# An antibody Fv on the acidic face of an archaeal histone

The surface covered by this antibody Fv was a helical stretch of a histone from Archaea. Glutamates ran along its length, interspersed with a few lysines, small residues and aliphatic side chains. All structures and binding effects described here came from computer models, and none was measured.

Histone sequence: MVELPIAAVDRIIRKAGGQRVSENAAEELAEILEEKGLEIASEAAELSEHAGRKTVRDEDIRLADRRK

Starting Fv: VH: QVQLQQSGAELMKPGASVKISCKATGYTFTRRNMAWVKQRPGHGLEWIGEIDPGNGYTNYNEKFKGKATFTADTSSNTAYMQLSSLTSEDSAVYYCARLSPSGRYMAYWGQGTTLTVSS VL: DIQMTQTTSSLSASLGDRVTISCRASQDISKYLNWYQQKPDGTVKLLIYYARILASGVPSRFSGSGSGTDYSLTISNLEQEDIATYFCQQRYGSPATFGGGTKLEIK

Predicted structure:
Amino acid sequence: MVELPIAAVDRIIRKAGGQRVSENAAEELAEILEEKGLEIASEAAELSEHAGRKTVRDEDIRLADRRK
Amino acid sequence: QVQLQQSGAELMKPGASVKISCKATGYTFTRRNMAWVKQRPGHGLEWIGEIDPGNGYTNYNEKFKGKATFTADTSSNTAYMQLSSLTSEDSAVYYCARLSPSGRYMAYWGQGTTLTVSS
Amino acid sequence: DIQMTQTTSSLSASLGDRVTISCRASQDISKYLNWYQQKPDGTVKLLIYYARILASGVPSRFSGSGSGTDYSLTISNLEQEDIATYFCQQRYGSPATFGGGTKLEIK
């Protein structure tokens, strides 16, 4: 039920440590990343709205991430 | 589909104990915390506390320490709350609710269990 | 404990109206503010988390806003099924605490 592809999250885990990855581990990290991503994106959307824009830009994401 | 099915209504006498159950389906039971919430008319909603079914760790609202005890049975995917030394103040509807991965919100709620304590 | 105050305990509005329900925290809660809907039959569901993120399956006529200590829930184009009591909740600090609720009725 996650938007992020499990295979991509699996690759992230392996890149960070080189270990074998259970299917449940990749799924768990995917859910965590989606929740955190939504918080950052929501902050970034507010920043764009505050600036009078309808487009979220990379600077909005960077600012949202740094403020968290 | 995530579902939380609670046990049925209870009628109890003062001084007794009761155990309310919350059976979880539609997700891996040990991966998410389960919260318990009390609702009395005129008192709104109160967070009682929560349990991590994966390791059994609990976090209780100080108001309910000594009153409520949480357990979880991973073989049946069921969380339990026991209320001890019942008084009329314990008459309420009790909900279980599954927390989000971060624990920041109660994503799914059980249907509620009505407890009536009367002499 | 962080106190959550919903000053309006009950609210009456017409179908199609826009209503706003307020919620105030006794201290800054950094947008860790959730909204729940309780229907008359007692069923509870999450509407909004992190102040403005809509939960899955919630109609877009619901929106949330606020930061710091002041938050609100807005329902646009009010429908019959919106008859419910609305509770805010903070999950910034422990214990988690709820507002007293705002009961919405259709006149």
């Amino acid at each position: 039920m996650v938007e992020l592809p499990i295979a991509a999250v699996d690759r992230i885990i392996r890149k960070a440590g080189g270990q074998r990855v259970s299917e449940n581990a990749a799924e768990e990290l995917a859910e965590i990343l989606e929740e955190k991503g939504l918080e950052i994106a929501s902050e970034a959307a507010e920043l764009s709205e505050h600036a009078g824009r309808k487009t979220v830009r990379d600077e909005d994401i960077r600012l949202a991430d740094r403020r968290k | 589909q995530v579902q939380l099915q609670q046990s049925g209504a209870e009628l109890m006498k003062p001084g007794a104990s009761v155990k309310i159950s919350c059976k979880a389906t539609g997700y891996t039971f040990t991966r998410r915390n389960m919260a318990w919430v009390k609702q009395r008319p005129g008192h709104g909603l109160e967070w009682i506390g929560e349990i991590d079914p994966g390791n059994g760790y609990t976090n209780y609202n100080e108001k309910f320490k000594g009153k409520a005890t949480f357990t979880a049975d991973t073989s049946s995917n069921t969380a339990y709350m026991q209320l001890s030394s019942l008084t009329s103040e314990d008459s309420a509807v009790y909900y279980c609710a599954r927390l989000s991965p971060s624990g920041r919100y109660m994503a799914y709620w059980g249907q509620g269990t009505t407890l009536t304590v009367s002499s | 404990d962080i106190q959550m105050t919903q000053t309006t305990s009950s609210l009456s509005a017409s179908l199609g109206d826009r209503v706003t329900i307020s919620c105030r925290a006794s201290q800054d809660i950094s947008k860790y503010l959730n909204w729940y809907q309780q229907k008359p039959d007692g069923t509870v569901k999450l509407l909004i988390y992190y102040a403005r993120i809509l939960a899955s399956g919630v109609p877009s006529r619901f929106s949330g806003s606020g930061s710091g200590t002041d938050y609100s829930l807005t329902i646009s184009n009010l429908e019959q099924e919106d008859i419910a009591t609305y509770f805010c909740q903070q999950r910034y600090g422990s214990p988690a605490t709820f507002g007293g609720g705002t009961k919405l009725e259709i006149k």

Antibody residues carry the label VH or VL, and unlabelled residues belong to the histone. Numbering is sequential along each chain and follows no antibody convention. Each step was compared with the baseline, the best design up to that point.

## The VL loops and their VH partners

Step 1 changed VL Ser94 to Asn, at a CDR-L3 position that had no lasting contact with the histone. The mutation was predicted to be harmless but brought no gain, and it was not kept. The asparagine also stayed clear of the target. Elsewhere, VH Tyr105 settled against Glu35, and VL Tyr50 lost a hydrogen bond to Lys68.

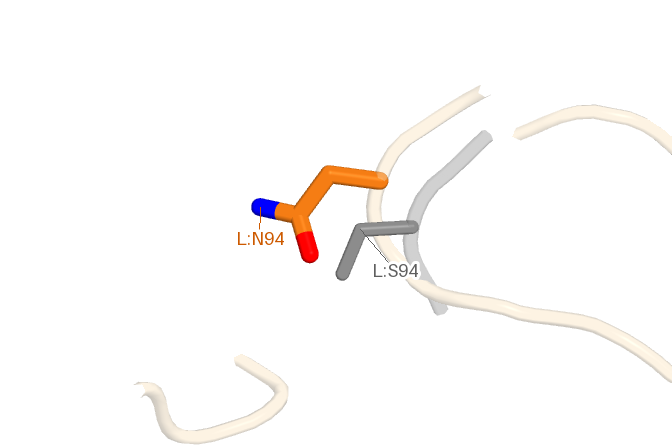
VL Ser94 to Asn, with the old side chain gray and the new one orange; histone residues, blue in the close-ups, were too distant to draw here. In every panel, a dashed line is a polar contact in that particular model; the discussion ignores those that don't recur across predictions.

Step 2 combined VL Tyr32 to Asp, VL Tyr50 to Trp and VL Arg52 to Asn. VL Tyr32 had grazed Glu39 and Lys68, while VL Tyr50 lay against Glu39 and Glu43 and hydrogen-bonded to Glu43 and Lys68. VL Arg52 had rested on Glu46, with a salt bridge to Glu49 and a hydrogen bond to the Ser42 backbone. The variant was a far poorer predicted binder and could not be placed reliably. Removing a positive charge and adding a negative one probably suited this acidic surface badly.

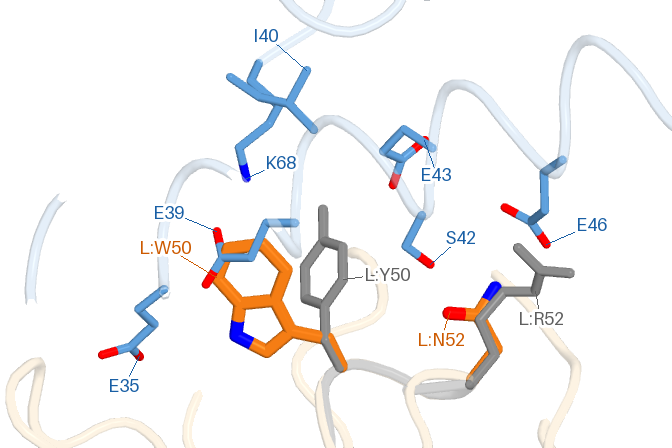
VL Tyr50 to Trp and VL Arg52 to Asn, laid onto the earlier pose near Glu39, Ser42, Glu43 and Glu46.

In step 3, VH Arg31 went to His, VL Lys31 to Arg and VL Tyr50 to Glu. VH Arg31 had formed salt bridges with Glu27, Glu28 and Glu31, and VL Lys31 with Glu43 and Glu46, beside the tyrosine's site. The calculation strongly disfavored the combination, and no dependable pose emerged. Histidine is mostly uncharged, and the new glutamate would have faced other carboxylates, so either might have contributed.

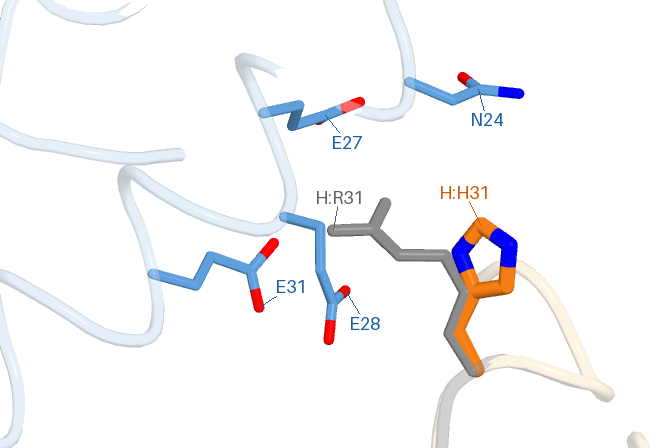
VH Arg31 to His, laid onto the earlier pose near Asn24, Glu27, Glu28 and Glu31.

Step 4 paired VL Tyr50 to Trp with VL Arg52 to Asp, altering the CDR-L2 contacts from Glu39 to Glu49. By the model, this Fv was much less likely to bind, and its position was uncertain. Repulsion of the aspartate by Glu46 and Glu49 was a plausible cause, although the bulkier ring could have shared the blame.

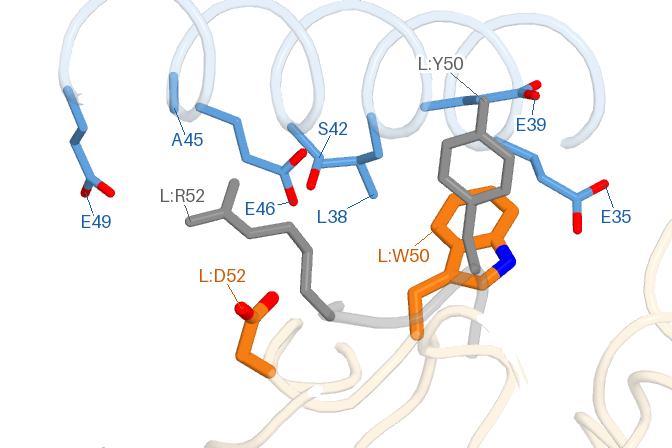
VL Tyr50 to Trp and VL Arg52 to Asp, with Glu39, Ser42, Glu46 and Glu49.

Step 5 changed VH Arg32 to Gln, VH Ser100 to Asn and VL Tyr50 to Thr. The arginine had paired with Glu28 and Glu31, the serine had hydrogen-bonded to Glu35, and the tyrosine had covered Glu39 and Glu43. Together the mutations were predicted to be very harmful, leaving the starting Fv as the baseline. Without a trustworthy pose, the lost charge and lost ring were only candidate explanations.

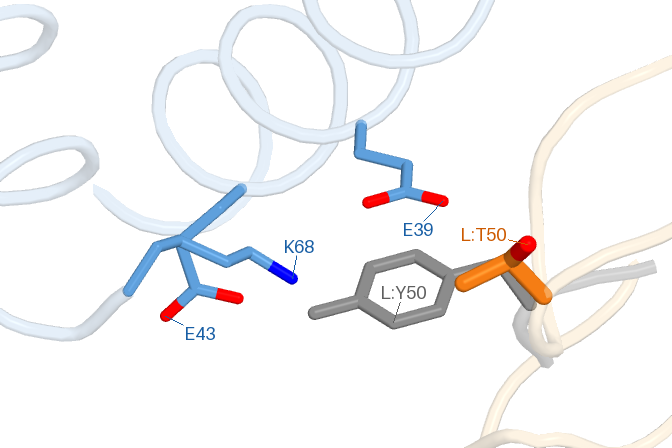
VL Tyr50 to Thr, with Glu39, Glu43 and Lys68.

## The VH loops around Glu31 and Glu35

Step 6 joined VH Gly54 to Ser with VH Tyr105 to Phe. The glycine had no regular partner, and the tyrosine only brushed Glu35. The calculation favored the pair, which became the baseline. VH Ser54 remained out of contact, but VH Phe105 packed against Glu35, while VL Arg52 lost its bond to the Ser42 backbone. Without its hydroxyl, the ring may have fitted better against the glutamate's methylene groups.

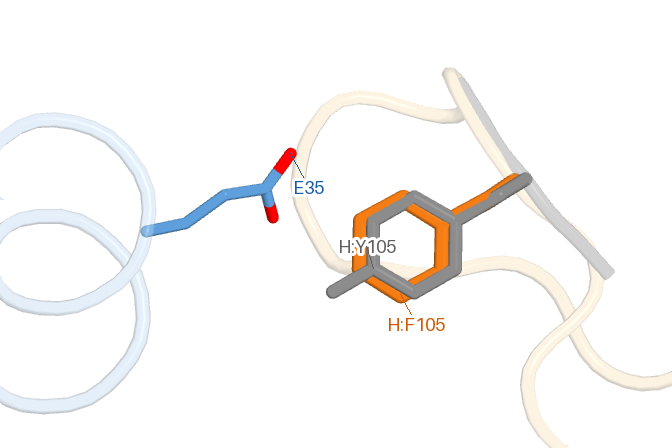
VH Tyr105 to Phe, with Glu35.

Step 7 introduced VH Arg32 to Phe, VH Pro101 to Ile and VL Tyr50 to Phe. The arginine had bridged to Glu28 and Glu31, the proline had rested on Glu31, and the tyrosine's hydroxyl had bonded to Glu43. The result was a poorer predicted binder and was dropped. VH Phe32 only skimmed Glu31, VH Ile101 lay against Ile32 and Glu35, and VL Phe50 kept the packing without the hydrogen bond. The lost polar contacts probably outweighed a new bond from VL Tyr32 to Glu39.

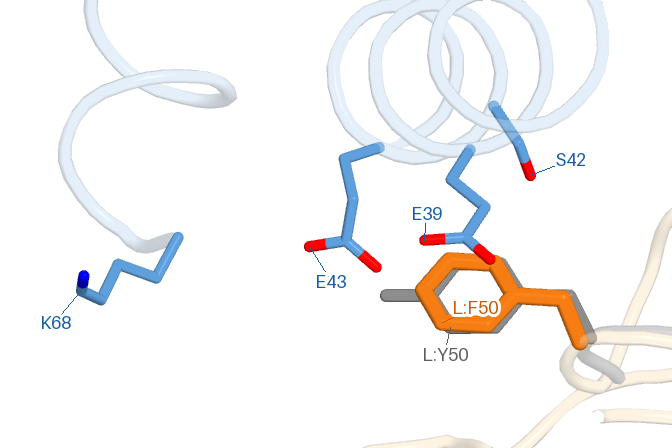
VL Tyr50 to Phe, with Glu39, Ser42, Glu43 and Lys68.

## The outskirts of the site

Step 8 returned VH Ser54 to Gly and added VL Ile29 to Val and VL Pro95 to Thr, all at positions without steady histone contact. Predicted binding was essentially unchanged, and the baseline stood. None of the replacements engaged the target. That the serine seemed dispensable suggested that VH Phe105 had supplied the gain in step 6.

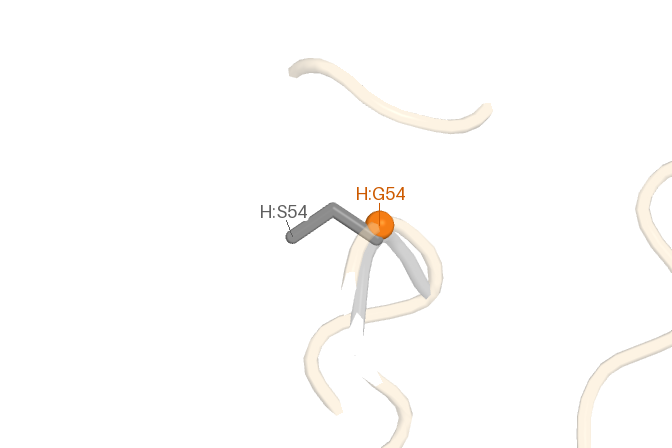
VH Ser54 to Gly, with no histone residue near enough to draw.

In step 9, VH Asp52, which had no stable partner on the histone, became Asn. The calculation was indifferent, and the mutation was left behind. The asparagine found no partner either, so removing a negative charge apparently mattered little outside the contact area.

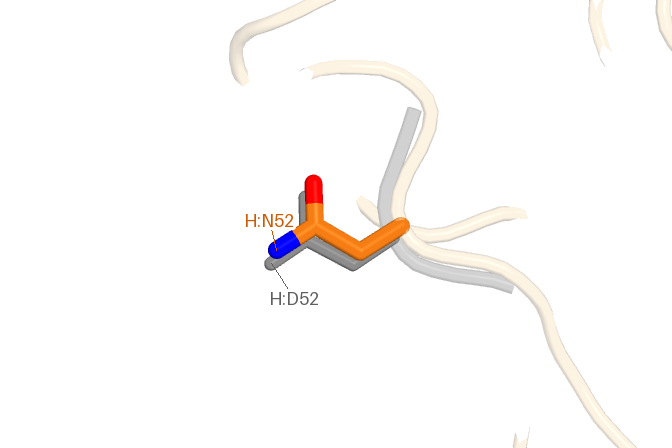
VH Asp52 to Asn, with no histone residue in drawing range.

## CDR-L2 and the patch around Leu38

Step 10 changed VL Tyr50 to His, VL Arg52 to His and VL Ile53 to Leu. The first two had engaged Glu39, Glu43, Glu46 and Glu49, and the isoleucine had sat on Leu38 and Ser42. The model judged binding far less likely, and the variant was discarded. No convincing complex emerged, perhaps because histidines supplied neither the tyrosine's reach nor the arginine's charge.

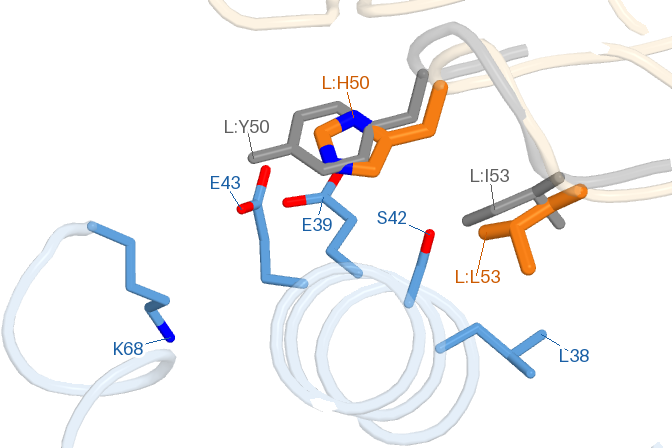
VL Tyr50 to His and VL Ile53 to Leu, with Leu38, Glu39, Ser42 and Glu43.

Step 11 combined the framework mutation VL Tyr49 to Phe with VL Ser94 to Asn and VL Pro95 to Thr. Only the tyrosine had touched the histone, lightly, at Leu38. The set was predicted to be helpful, and all three were carried forward. VL Phe49 touched Leu38 just as lightly and the other two remained apart, so the contacts did not explain the gain.

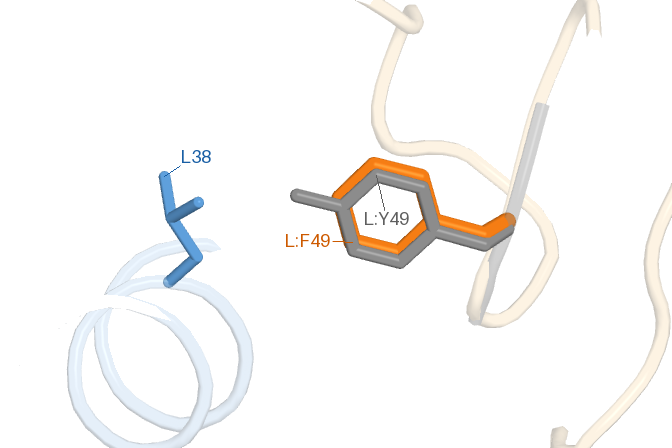
VL Tyr49 to Phe, with Leu38.

## CDR-H3 and the flanking arginines

Step 12 changed VH Ser102 to Val. The serine had hydrogen-bonded to Glu35 through both its backbone and its side chain. The valine variant was a better predicted binder and became the baseline. It kept the backbone bond and packed against Ile32, Glu35 and Lys36, whose hydrocarbon portions probably suited a branched nonpolar group better than a hydroxyl. VL Tyr32 also gained packing and a hydrogen bond with Glu39, and VL Arg52 regained the Ser42 backbone.

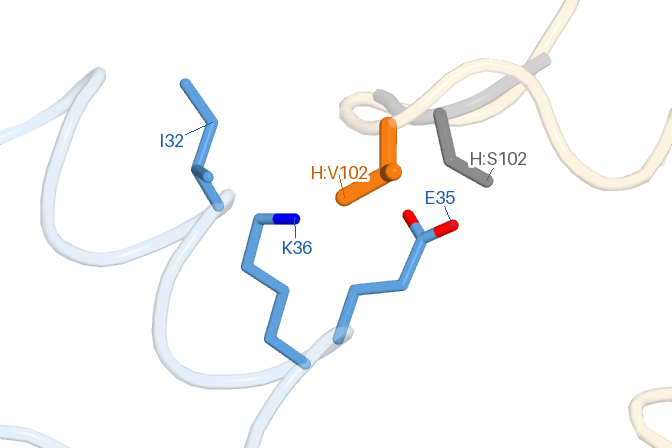
VH Ser102 to Val, with Ile32, Glu35 and Lys36.

Step 13 took VH Val102 to Ala, VL Tyr32 to Phe and VL Arg52 to Pro. Besides the contacts just described, the tyrosine had bonded to Lys68 and the arginine had engaged Glu46 and Glu49. The combination was heavily disfavored by the calculation. The alanine held only the backbone bond, the phenylalanine and proline made glancing contacts, and VH Arg31 lost its bridge to Glu27. New packing of VL Tyr50 on Ser42 apparently could not offset such widespread losses.

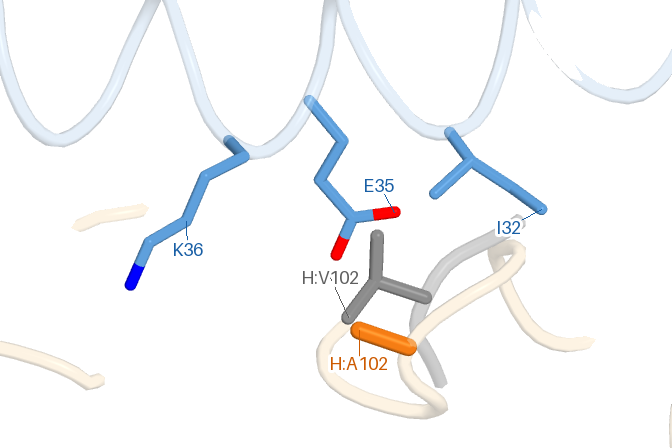
VH Val102 to Ala, with Ile32, Glu35 and Lys36.

In step 14, VH Arg31, the salt-bridge partner of Glu27, Glu28 and Glu31, became Ile. This mutation was predicted to be harmful and was not retained. The isoleucine scarcely reached Glu28, suggesting that the acidic cluster called for a long, positively charged side chain.

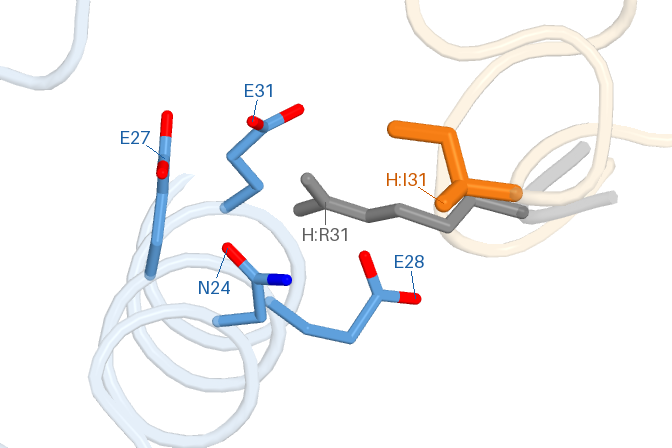
VH Arg31 to Ile, with Asn24, Glu27, Glu28 and Glu31.

Step 15 returned VH Val102 to Ser and changed VL Arg52 to Lys. The valine had covered Ile32, Glu35 and Lys36, and the arginine had spanned Ser42, Glu46 and Glu49. Binding became less likely, by the model, and the baseline held. The serine traded packing for a hydrogen bond, the lysine engaged only Glu46, and VL Tyr32 let go of Glu39. Reversing step 12 could have accounted for the decline, so the lysine's own cost was uncertain.

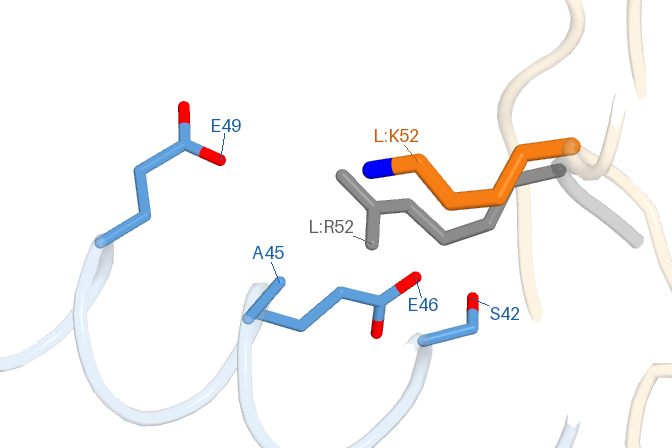
VL Arg52 to Lys, with Ser42, Ala45, Glu46 and Glu49.

Step 16 paired VH Ser100 to Asn with VH Phe105 to Tyr. Both old residues had met Glu35, the serine by a hydrogen bond and the ring by packing. The variant was a much poorer predicted binder. VH Tyr105 packed on Glu35 and hydrogen-bonded to it, but VH Asn100 hardly touched it, VH Val102 lost its backbone bond, and VH Pro101 shifted from Glu31 and Ile32 to Glu35. The larger asparagine may have displaced the loop, although its effect was not isolated.

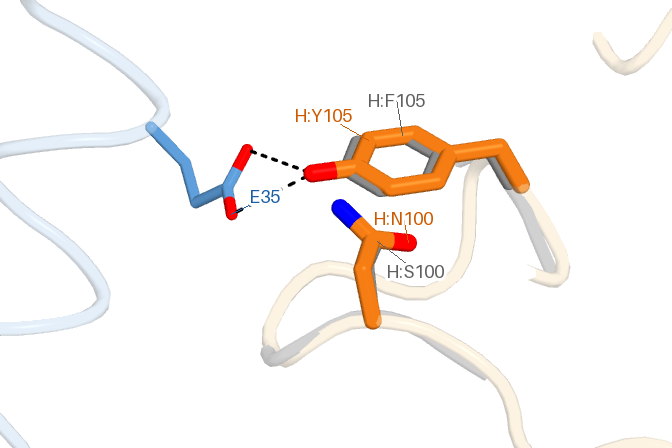
VH Phe105 to Tyr and VH Ser100 to Asn, with Glu35.

## The whole interface

The best design was that of step 12, a far better predicted binder than the starting Fv. It carried VH Gly54 to Ser, VH Ser102 to Val, VH Tyr105 to Phe, VL Tyr49 to Phe, VL Ser94 to Asn and VL Pro95 to Thr.

Final Fv: VH: QVQLQQSGAELMKPGASVKISCKATGYTFTRRNMAWVKQRPGHGLEWIGEIDPSNGYTNYNEKFKGKATFTADTSSNTAYMQLSSLTSEDSAVYYCARLSPVGRFMAYWGQGTTLTVSS VL: DIQMTQTTSSLSASLGDRVTISCRASQDISKYLNWYQQKPDGTVKLLIFYARILASGVPSRFSGSGSGTDYSLTISNLEQEDIATYFCQQRYGNTATFGGGTKLEIK

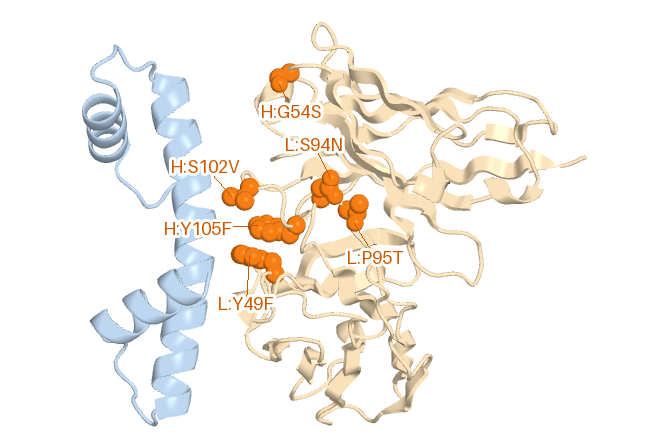
The final complex, with the histone pale blue, the Fv pale orange and the side chains that differ from the start as orange spheres.

The predictions favored positive charge at both ends of the site: VH Arg31 and VH Arg32 against Glu27, Glu28 and Glu31, and VL Lys31 and VL Arg52 against Glu43, Glu46 and Glu49. In the middle they favored nonpolar packing around Ile32 and Glu35 from VH Val102 and probably VH Phe105, with the small VH Ser100 and the loop backbone supplying hydrogen bonds. VL Tyr32 and VL Tyr50 offered both rings and hydroxyls around Glu39 and Glu43, while VL Ile53 and, more lightly, VL Phe49 covered Leu38.

The calculation disfavored variants that removed a contacting arginine, placed acids opposite the glutamates, replaced VL Tyr50 or put Asn in place of VH Ser100. Most of that evidence came from combined mutations. The clearest single-residue preferences were for arginine over isoleucine at VH position 31 and for valine over serine at VH position 102.